Client: The target is a phosphopantetheine-binding protein from Bacillales.

Target sequence: LVTGTMYVAPRTEAEHVLAEVWQSVLGINQVGMEDNFFELGGDSIKAIQVSSRLFQAGYKVEMKHLFAYPTVAALSPYME

Starting binder: LFSKNTVKKAKKAIKKGDSMDEVWDNVKDVLTDEQIEYLEDVFDIAASHFRSKYGDGEEGLKKYKNFHYQLLEDLAQ

Modelled complex:
Amino acid sequence: LVTGTMYVAPRTEAEHVLAEVWQSVLGINQVGMEDNFFELGGDSIKAIQVSSRLFQAGYKVEMKHLFAYPTVAALSPYME
Amino acid sequence: LFSKNTVKKAKKAIKKGDSMDEVWDNVKDVLTDEQIEYLEDVFDIAASHFRSKYGDGEEGLKKYKNFHYQLLEDLAQ
Repeated sequence: LVTGTMYVAPRTEAEHVLAEVWQSVLGINQVGMEDNFFELGGDSIKAIQVSSRLFQAGYKVEMKHLFAYPTVAALSPYME
Repeated sequence: LFSKNTVKKAKKAIKKGDSMDEVWDNVKDVLTDEQIEYLEDVFDIAASHFRSKYGDGEEGLKKYKNFHYQLLEDLAQ
């Protein structure tokens, strides 16, 4: 559990998809909406892997947004 | 989207490259503008990563290619 944050469950379809993709790429079983991708063990290569999984699921997410908005809550409005 | 046929063509284009820049140039030739728009940042970020970590020589190029082979397999429909 990341210090200073508490688990916030996904509420929208976009948030569910993002959380599931992050869980798969990071190899962890729970991603909350306020958890920071890079604090959970993400890096630029894993961010690419996230982007490819989202693209396959039908969501275009720019790489710059993935780095600028490192929580699911912050990133989800930029999911198309 | 990336069809299995597109992935196959892209992998062939990657194999033919003798540098990271040549690899990307070859890959662009078999992609649509939409596919290029998505992959341009991906290839650029990966190039920076593998250049920085392994150098611009044979080892770096090999790892860069293998990363993209795996990525493209994940994208294949």

Consultant: Every structure and outcome here is computed, with no measured affinity behind it.

Client: The first trial changes binder Tyr38 to Phe and Lys62 to Glu. What happens?

Consultant: Predicted binding is essentially unchanged, so the start remains the working design. Tyr38, in helix 3, hydrogen-bonds to target Ser51 and Ser52. Phe lacks the hydroxyl and loses those bonds, but still rests against target Phe55. Position 62 makes no lasting contact.

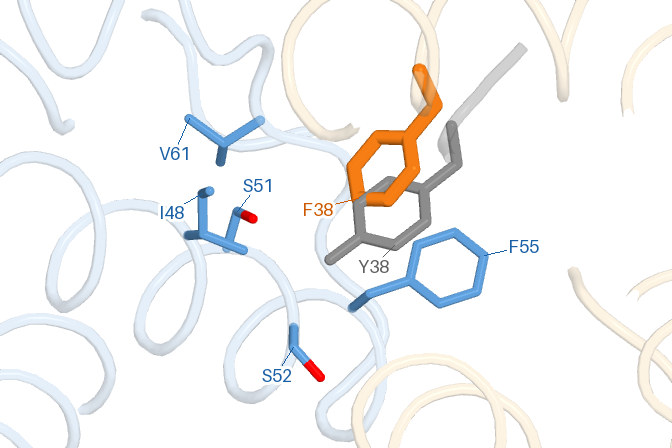
Tyr38 to Phe, old side chain gray and new orange, with target residues including Ser51, Ser52 and Phe55 in blue. Only one of the repeated predictions is pictured each time, with dashes for its possible hydrogen bonds; the text follows the consensus of the predictions, so the two can differ.

Client: What about Leu1 to Gly with Ala76 to Lys?

Consultant: The modelled interaction gets stronger, and both substitutions enter the working design. Both lie in terminal loops. Gly1 grazes target Phe55, as Leu did, and also Gln56, while Lys76 turns a glancing contact with target Gln56 into a backbone hydrogen bond. Either could be responsible.

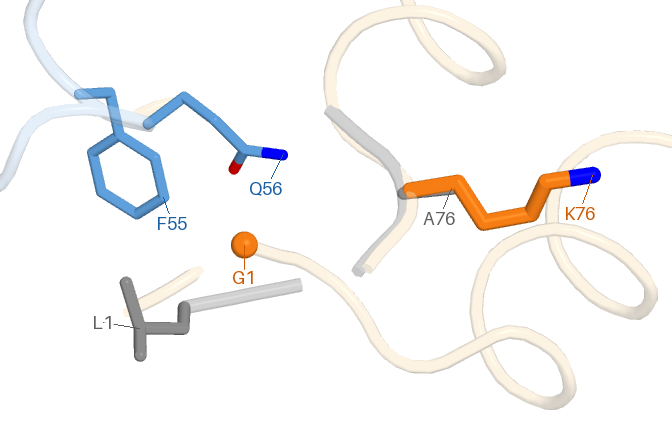
Leu1 to Gly and Ala76 to Lys, with target Phe55 and Gln56.

Client: And Gly1 to Met, Val42 to Ile and Asp74 to Asn?

Consultant: Predicted binding is improved, and all three carry forward. In helix 3, Ile42 keeps valine's contact with target Ile48 and also reaches Met63, plausibly filling that hydrophobic patch better. Asn74 makes a backbone hydrogen bond to target Gln56 as Lys76 loses its own, and Met1 only brushes target Phe55. This trial alone cannot assign the credit.

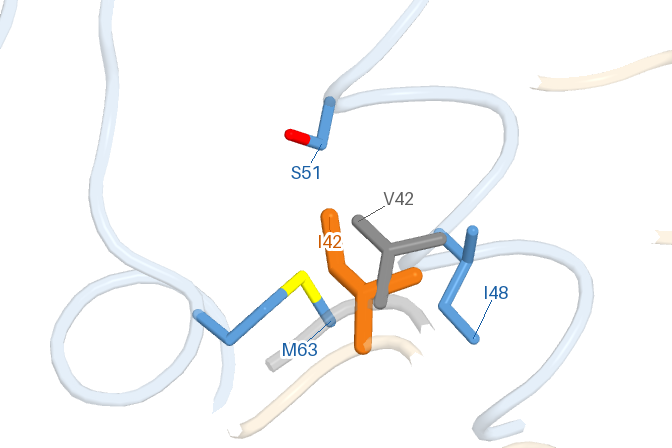
Val42 to Ile, with target Ile48, Ser51 and Met63.

Client: How do Phe2 to Met, Ile42 to Tyr and Phe67 to Tyr fare?

Consultant: The modelled interface deteriorates sharply, and they are dropped. No reliable bound arrangement emerges. Beforehand, binder Phe2 lies against target Phe55, while binder Ile42 and Phe67 both meet target Ile48. Tyrosines may be too bulky or polar there, but the effects cannot be separated.

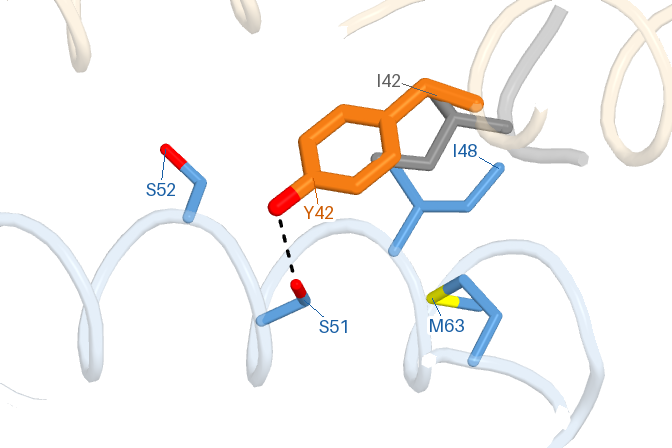
Ile42 to Tyr, with target Ile48, Ser51, Ser52 and Met63.

Client: What of Phe2 to Leu, Asp41 to Glu and Phe67 to Glu?

Consultant: Predicted binding is greatly reduced, so the working design stays. The variant cannot be placed with confidence. Binder Phe67, in helix 4, normally covers target Ile45 and Ile48, where burying a charge is probably costly. Disturbing Phe2 on target Phe55, or Asp41 on target Met63, could also contribute.

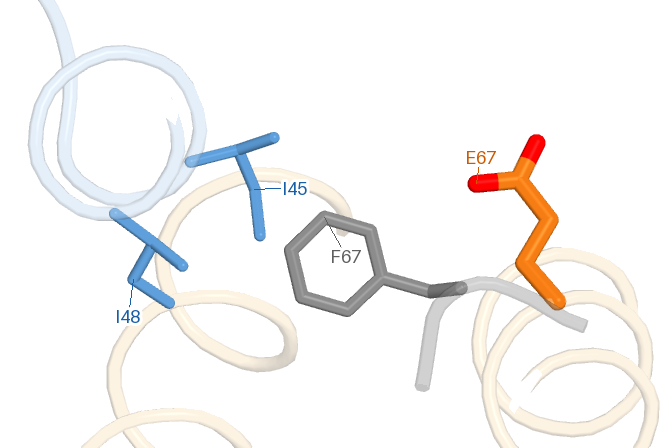
Phe67 to Glu, laid onto the earlier design's pose, with target Ile45 and Ile48.

Client: Suppose we take Ile42 to Trp and Ala46 to Val?

Consultant: The modelled interaction gets much weaker, and neither is kept. Trp42 retains target Ile48 and Met63 and spreads onto Ser51 and Ser52, but Tyr38 loses its hydrogen bond to target Ser51, and binder Ile45 leaves target Met63. Position 46 remains marginal. The large ring may crowd its neighbours, so touching more of the target need not help.

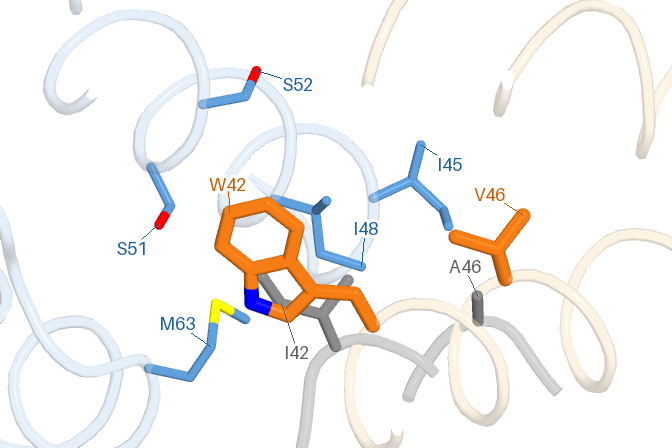
Ile42 to Trp and Ala46 to Val, with target Ile45, Ile48, Ser51, Ser52 and Met63.

Client: What does Asn74 to Asp do alone?

Consultant: Predicted binding is about the same, and Asn stays. Both residues make the backbone hydrogen bond to target Gln56, which may explain why the added charge is tolerated.

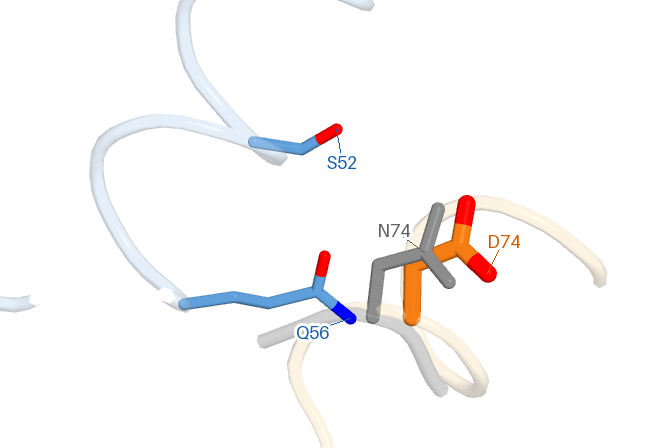
Asn74 to Asp, with target Ser52 and Gln56.

Client: And Tyr38 to Trp together with Asn74 to Asp?

Consultant: That pair greatly reduces predicted binding and is set aside. No dependable complex is modelled. Since Asp74 alone is tolerated, suspicion falls on Trp38. In this working design Tyr38 hydrogen-bonds to target Ser51 and leans on Lys60, a fit the broader indole may be unable to reproduce.

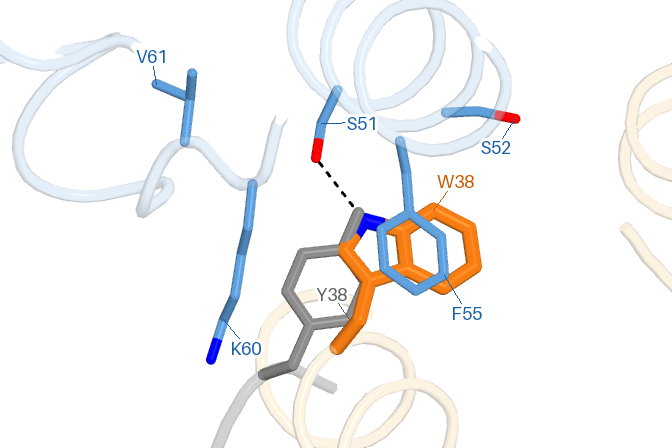
Tyr38 to Trp, with target Ser51, Ser52, Phe55 and Lys60.

Client: How about Met1 to Val, Phe2 to Ile and Tyr38 to Leu?

Consultant: The modelled interface deteriorates badly, and none is retained. The binder has no convincing placement. Losing the aromatic rings that meet target Phe55 and Lys60, along with the hydroxyl that bonds to target Ser51, is a plausible cause, though no substitution is isolated.

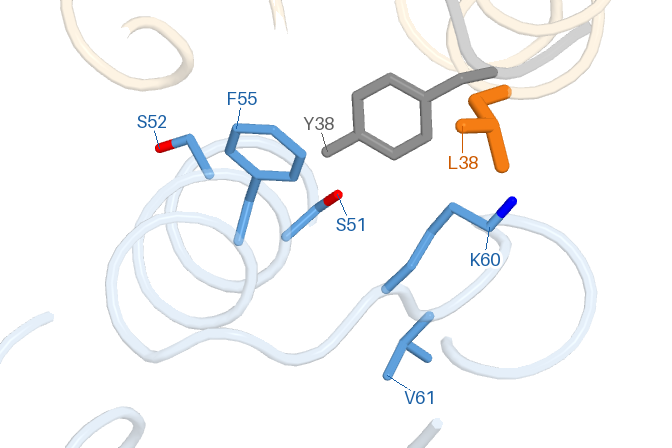
Tyr38 to Leu, laid onto the earlier design's pose, with target Ser51, Phe55 and Lys60.

Client: What follows from Met1 to Gly by itself?

Consultant: The modelled interface improves, and Gly1 joins the working design. Gly only skims target Phe55 and Gln56, but Tyr38 gains a hydrogen bond to the backbone of target Ser52, while binder Ile45 loses touch with target Ser44. Removing a side chain that contributes little may let the binder settle better. With Asn74 and Asp74 comparable, this also points to Ile42 as the source of the earlier gain.

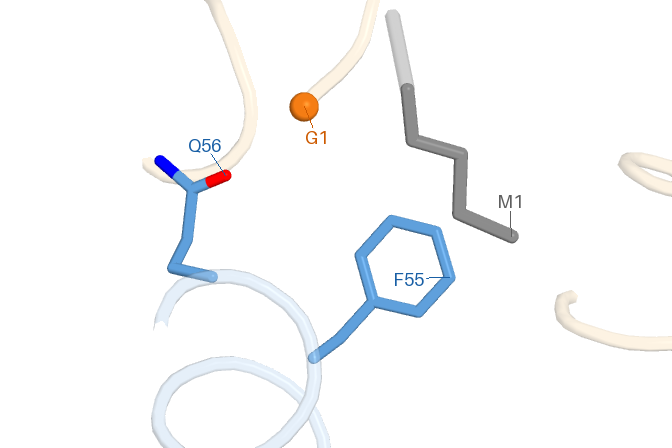
Met1 to Gly, with the old binder laid onto the new pose beside target Phe55 and Gln56.

Client: Now Ile14 to Ala, Tyr38 to Phe and Gln70 to Glu?

Consultant: Predicted binding is much reduced, so they are discarded. Phe38 meets target Phe55 and Lys60 but gives up the serine hydrogen bonds. That loss is tolerated in the first trial, so it may not be the whole explanation. Positions 14 and 70 have no stable target contact, although shrinking Ile14 in helix 1 could loosen the fold.

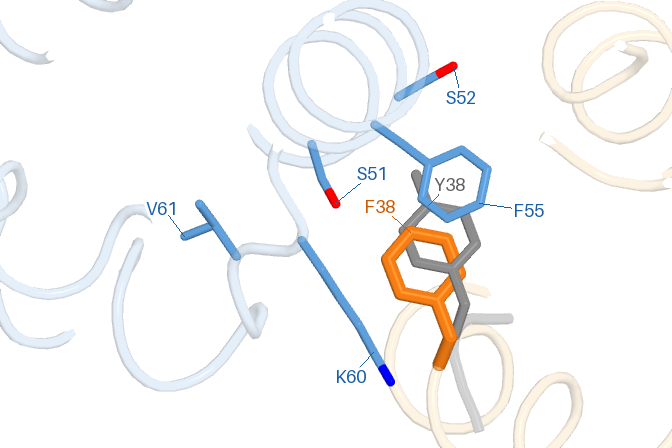
Tyr38 to Phe, with target Ser51, Ser52, Phe55, Lys60 and Val61.

Client: What if Tyr38 to Phe comes with binder Ile45 to Leu?

Consultant: The modelled interaction becomes far weaker, and the working design stands. The serine hydrogen bonds disappear again. Leu45, in helix 3, keeps target Met63 and Phe67 but loses Ile48, suggesting that branching matters as well as hydrophobicity. The two losses may compound each other.

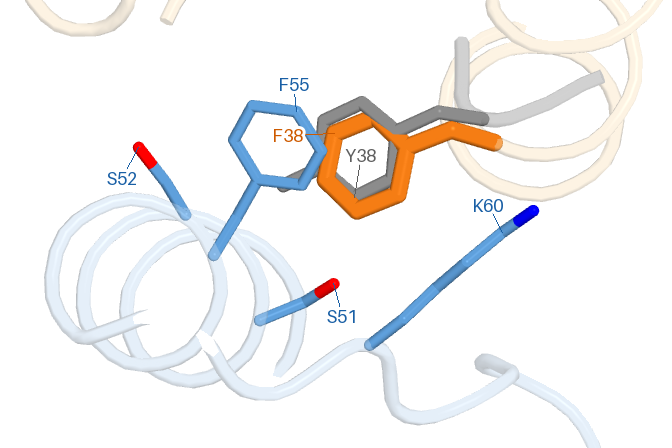
Tyr38 to Phe, with target Ser51, Ser52, Phe55 and Lys60.

Client: And Asp21 to Lys with Asn74 to Asp?

Consultant: There is a large reduction in predicted binding, and neither carries forward. Asp74 loses the hydrogen bond to target Gln56, Phe2 leaves target Phe55, and Leu71 leaves target Ile48. New contacts, including a salt bridge from binder Glu37 to target Lys60, do not compensate. Position 21, in helix 2, is outside the interface, but Asp74 is tolerated earlier, so the charge reversal may act indirectly.

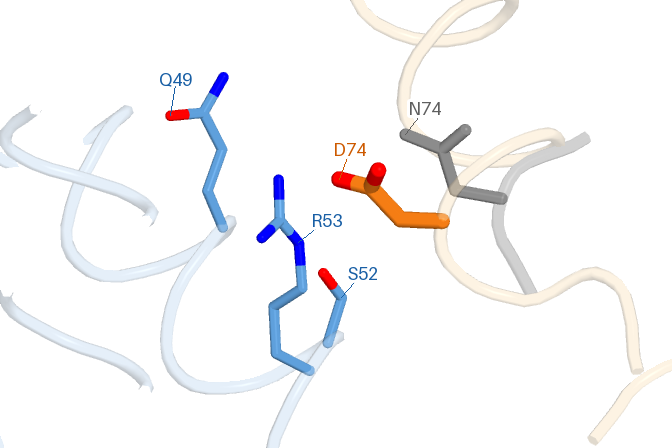
Asn74 to Asp, with target Gln49, Ser52 and Arg53.

Client: How does Asn74 to Leu compare?

Consultant: The modelled interface deteriorates severely, so Asn remains. There is no trustworthy pose to inspect. Asn and Asp can both support the backbone hydrogen bond to target Gln56, so this part of helix 4 seems to prefer a small polar residue, though a backbone contact alone does not explain why.

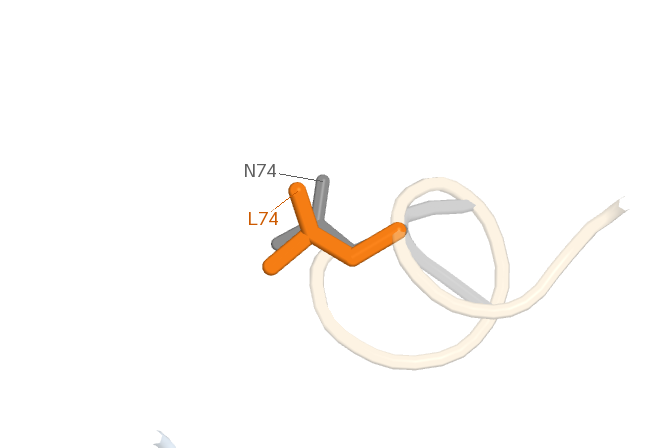
Asn74 to Leu, laid onto the earlier design's pose, with no target residue near enough to draw.

Client: What about Tyr38 to Phe with binder Ile45 to Asn?

Consultant: Predicted binding falls steeply, and both are dropped. The bound arrangement becomes uncertain. Binder Ile45 normally sits among target Ile48, Met63 and Phe67, whose nonpolar side chains would probably suit an amide poorly. The missing Tyr38 hydroxyl may add to the cost.

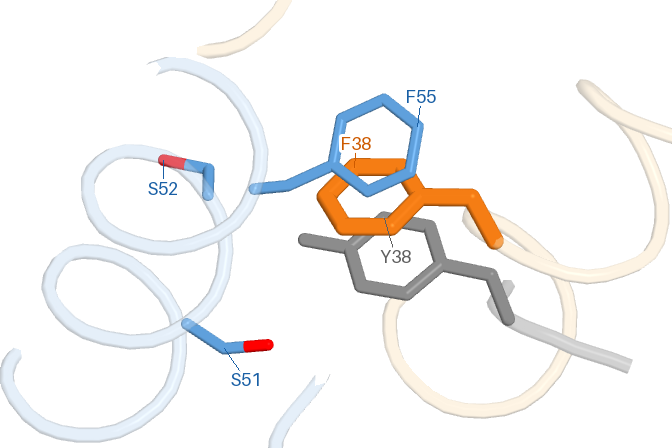
Tyr38 to Phe, with target Ser51, Ser52 and Phe55.

Client: Then Met20 to Leu, Ile42 to Lys and Lys63 to Ala?

Consultant: The modelled interaction weakens greatly, leaving the working design as it is. Lys42 still reaches target Ile48 and Met63, but Tyr38 loses its bond to the backbone of target Ser52. A charge on that hydrophobic patch is a likely liability. Binder positions 20 and 63 make no persistent target contact, but could affect the fold.

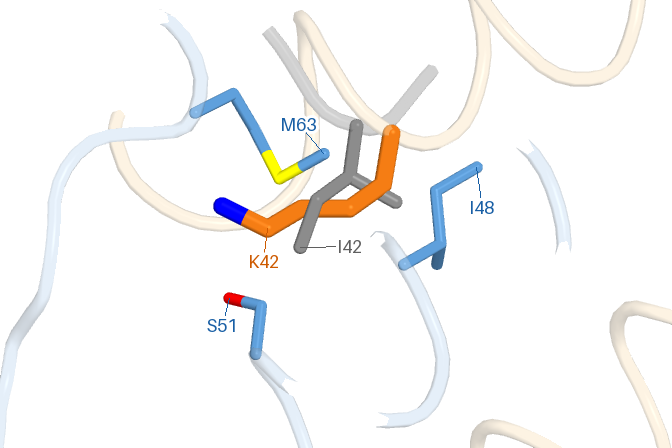
Ile42 to Lys, with target Ile48, Ser51 and Met63.

Client: What comes of Gly1 to Met, Tyr38 to Phe and Ala47 to Phe?

Consultant: Predicted binding is sharply reduced, and none is adopted. Met1 and Phe38 both lie against target Phe55 and Lys60, but the serine hydrogen bonds vanish and Leu71 parts from target Ile48. Phe47 adds bulk to helix 3 without engaging the target. Any of the three may share the blame.

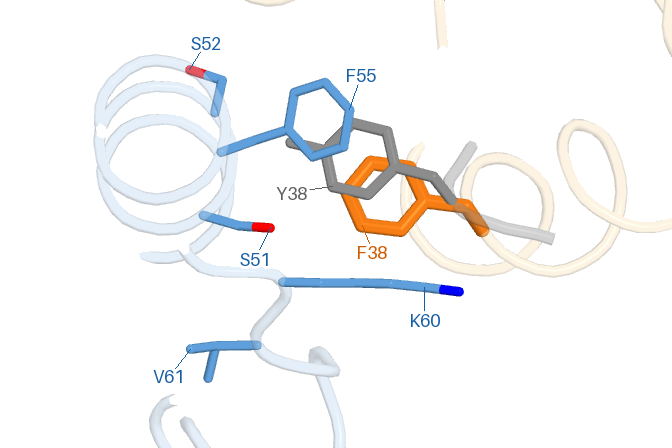
Tyr38 to Phe, beside target Ser51, Ser52, Phe55, Lys60 and Val61.

Client: And Lys53 to Ile alone?

Consultant: The modelled interface deteriorates greatly, so Lys53 is kept. Neither residue holds a target contact from this spot in helix 3, yet Tyr38 loses its bond to the backbone of target Ser52, and Leu71 loses target Ile48. The effect appears indirect, and the contacts do not reveal its cause.

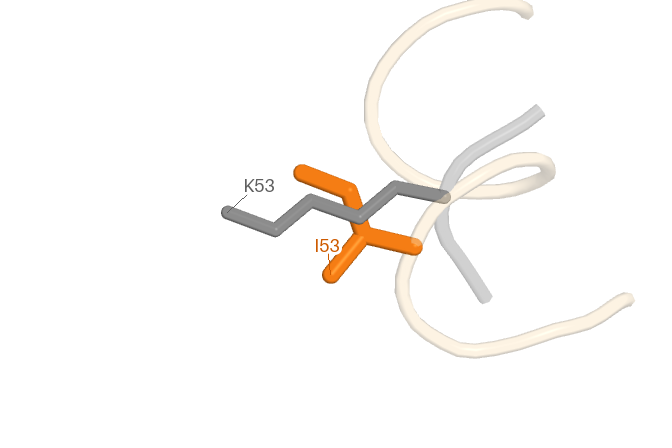
Lys53 to Ile, with no target residue close enough to show.

Client: What does Ile42 to Leu give?

Consultant: Predicted binding is practically unchanged, and Ile42 stays. Leu covers the same target Ile48 and Met63, while binder Leu75 gains a backbone hydrogen bond to target Gln56. Position 42 apparently accepts either branching pattern at this size.

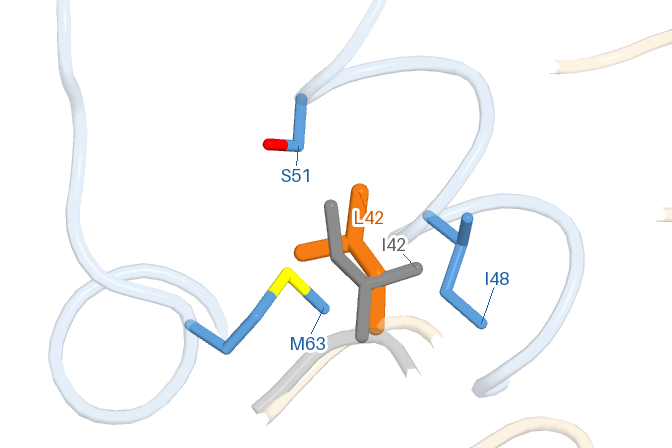
Ile42 to Leu, with target Ile48, Ser51 and Met63.

Client: Which design is best overall?

Consultant: The working design from the Met1 to Gly trial, whose predicted binding is far better than the start's and whose interface is confidently modelled. Relative to the start, it carries Leu1 to Gly, Val42 to Ile, Asp74 to Asn and Ala76 to Lys.

Final binder: GFSKNTVKKAKKAIKKGDSMDEVWDNVKDVLTDEQIEYLEDIFDIAASHFRSKYGDGEEGLKKYKNFHYQLLENLKQ

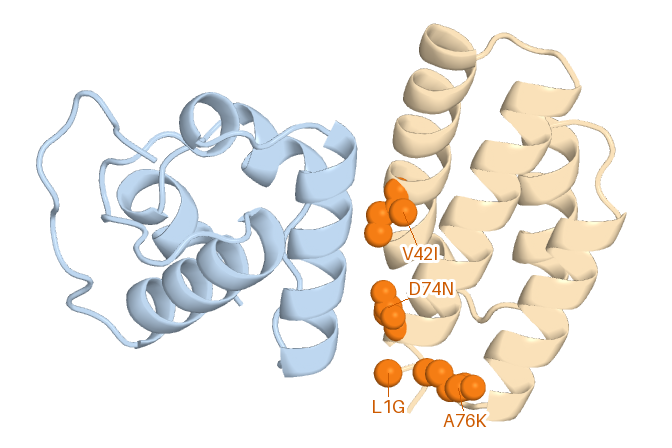
The whole final complex, target pale blue and binder pale orange, with side chains that differ from the start as orange spheres.

Client: So what does this target want from a binder?

Consultant: The predictions favor hydrophobic cover for target Ile45, Ile48, Met63 and Phe67, supplied by binder helices 3 and 4. On the binder, that means Ile or Leu at 42, Ile at 45, Phe at 67 and Leu at 71, supported by Asp41, His49 and Phe50.

Beside that patch they favor Tyr38, with its ring against target Phe55 and hydrogen bonds to target Ser51 and Ser52. Phe there is tolerated in only one combination. Binder Phe2 and Leu75 also meet target Phe55, Glu34 forms a salt bridge with target Lys60, and a small polar residue at 74 suits the edge near target Gln56. Gly is preferred to Met at position 1.

The predictions argue against Leu74 and Ile53, the latter showing that residues outside the interface can matter. Less certainly, because the substitutions come in groups, they disfavor large rings or charge at 42, polar replacements at binder 45 and 67, and Trp or Leu at 38.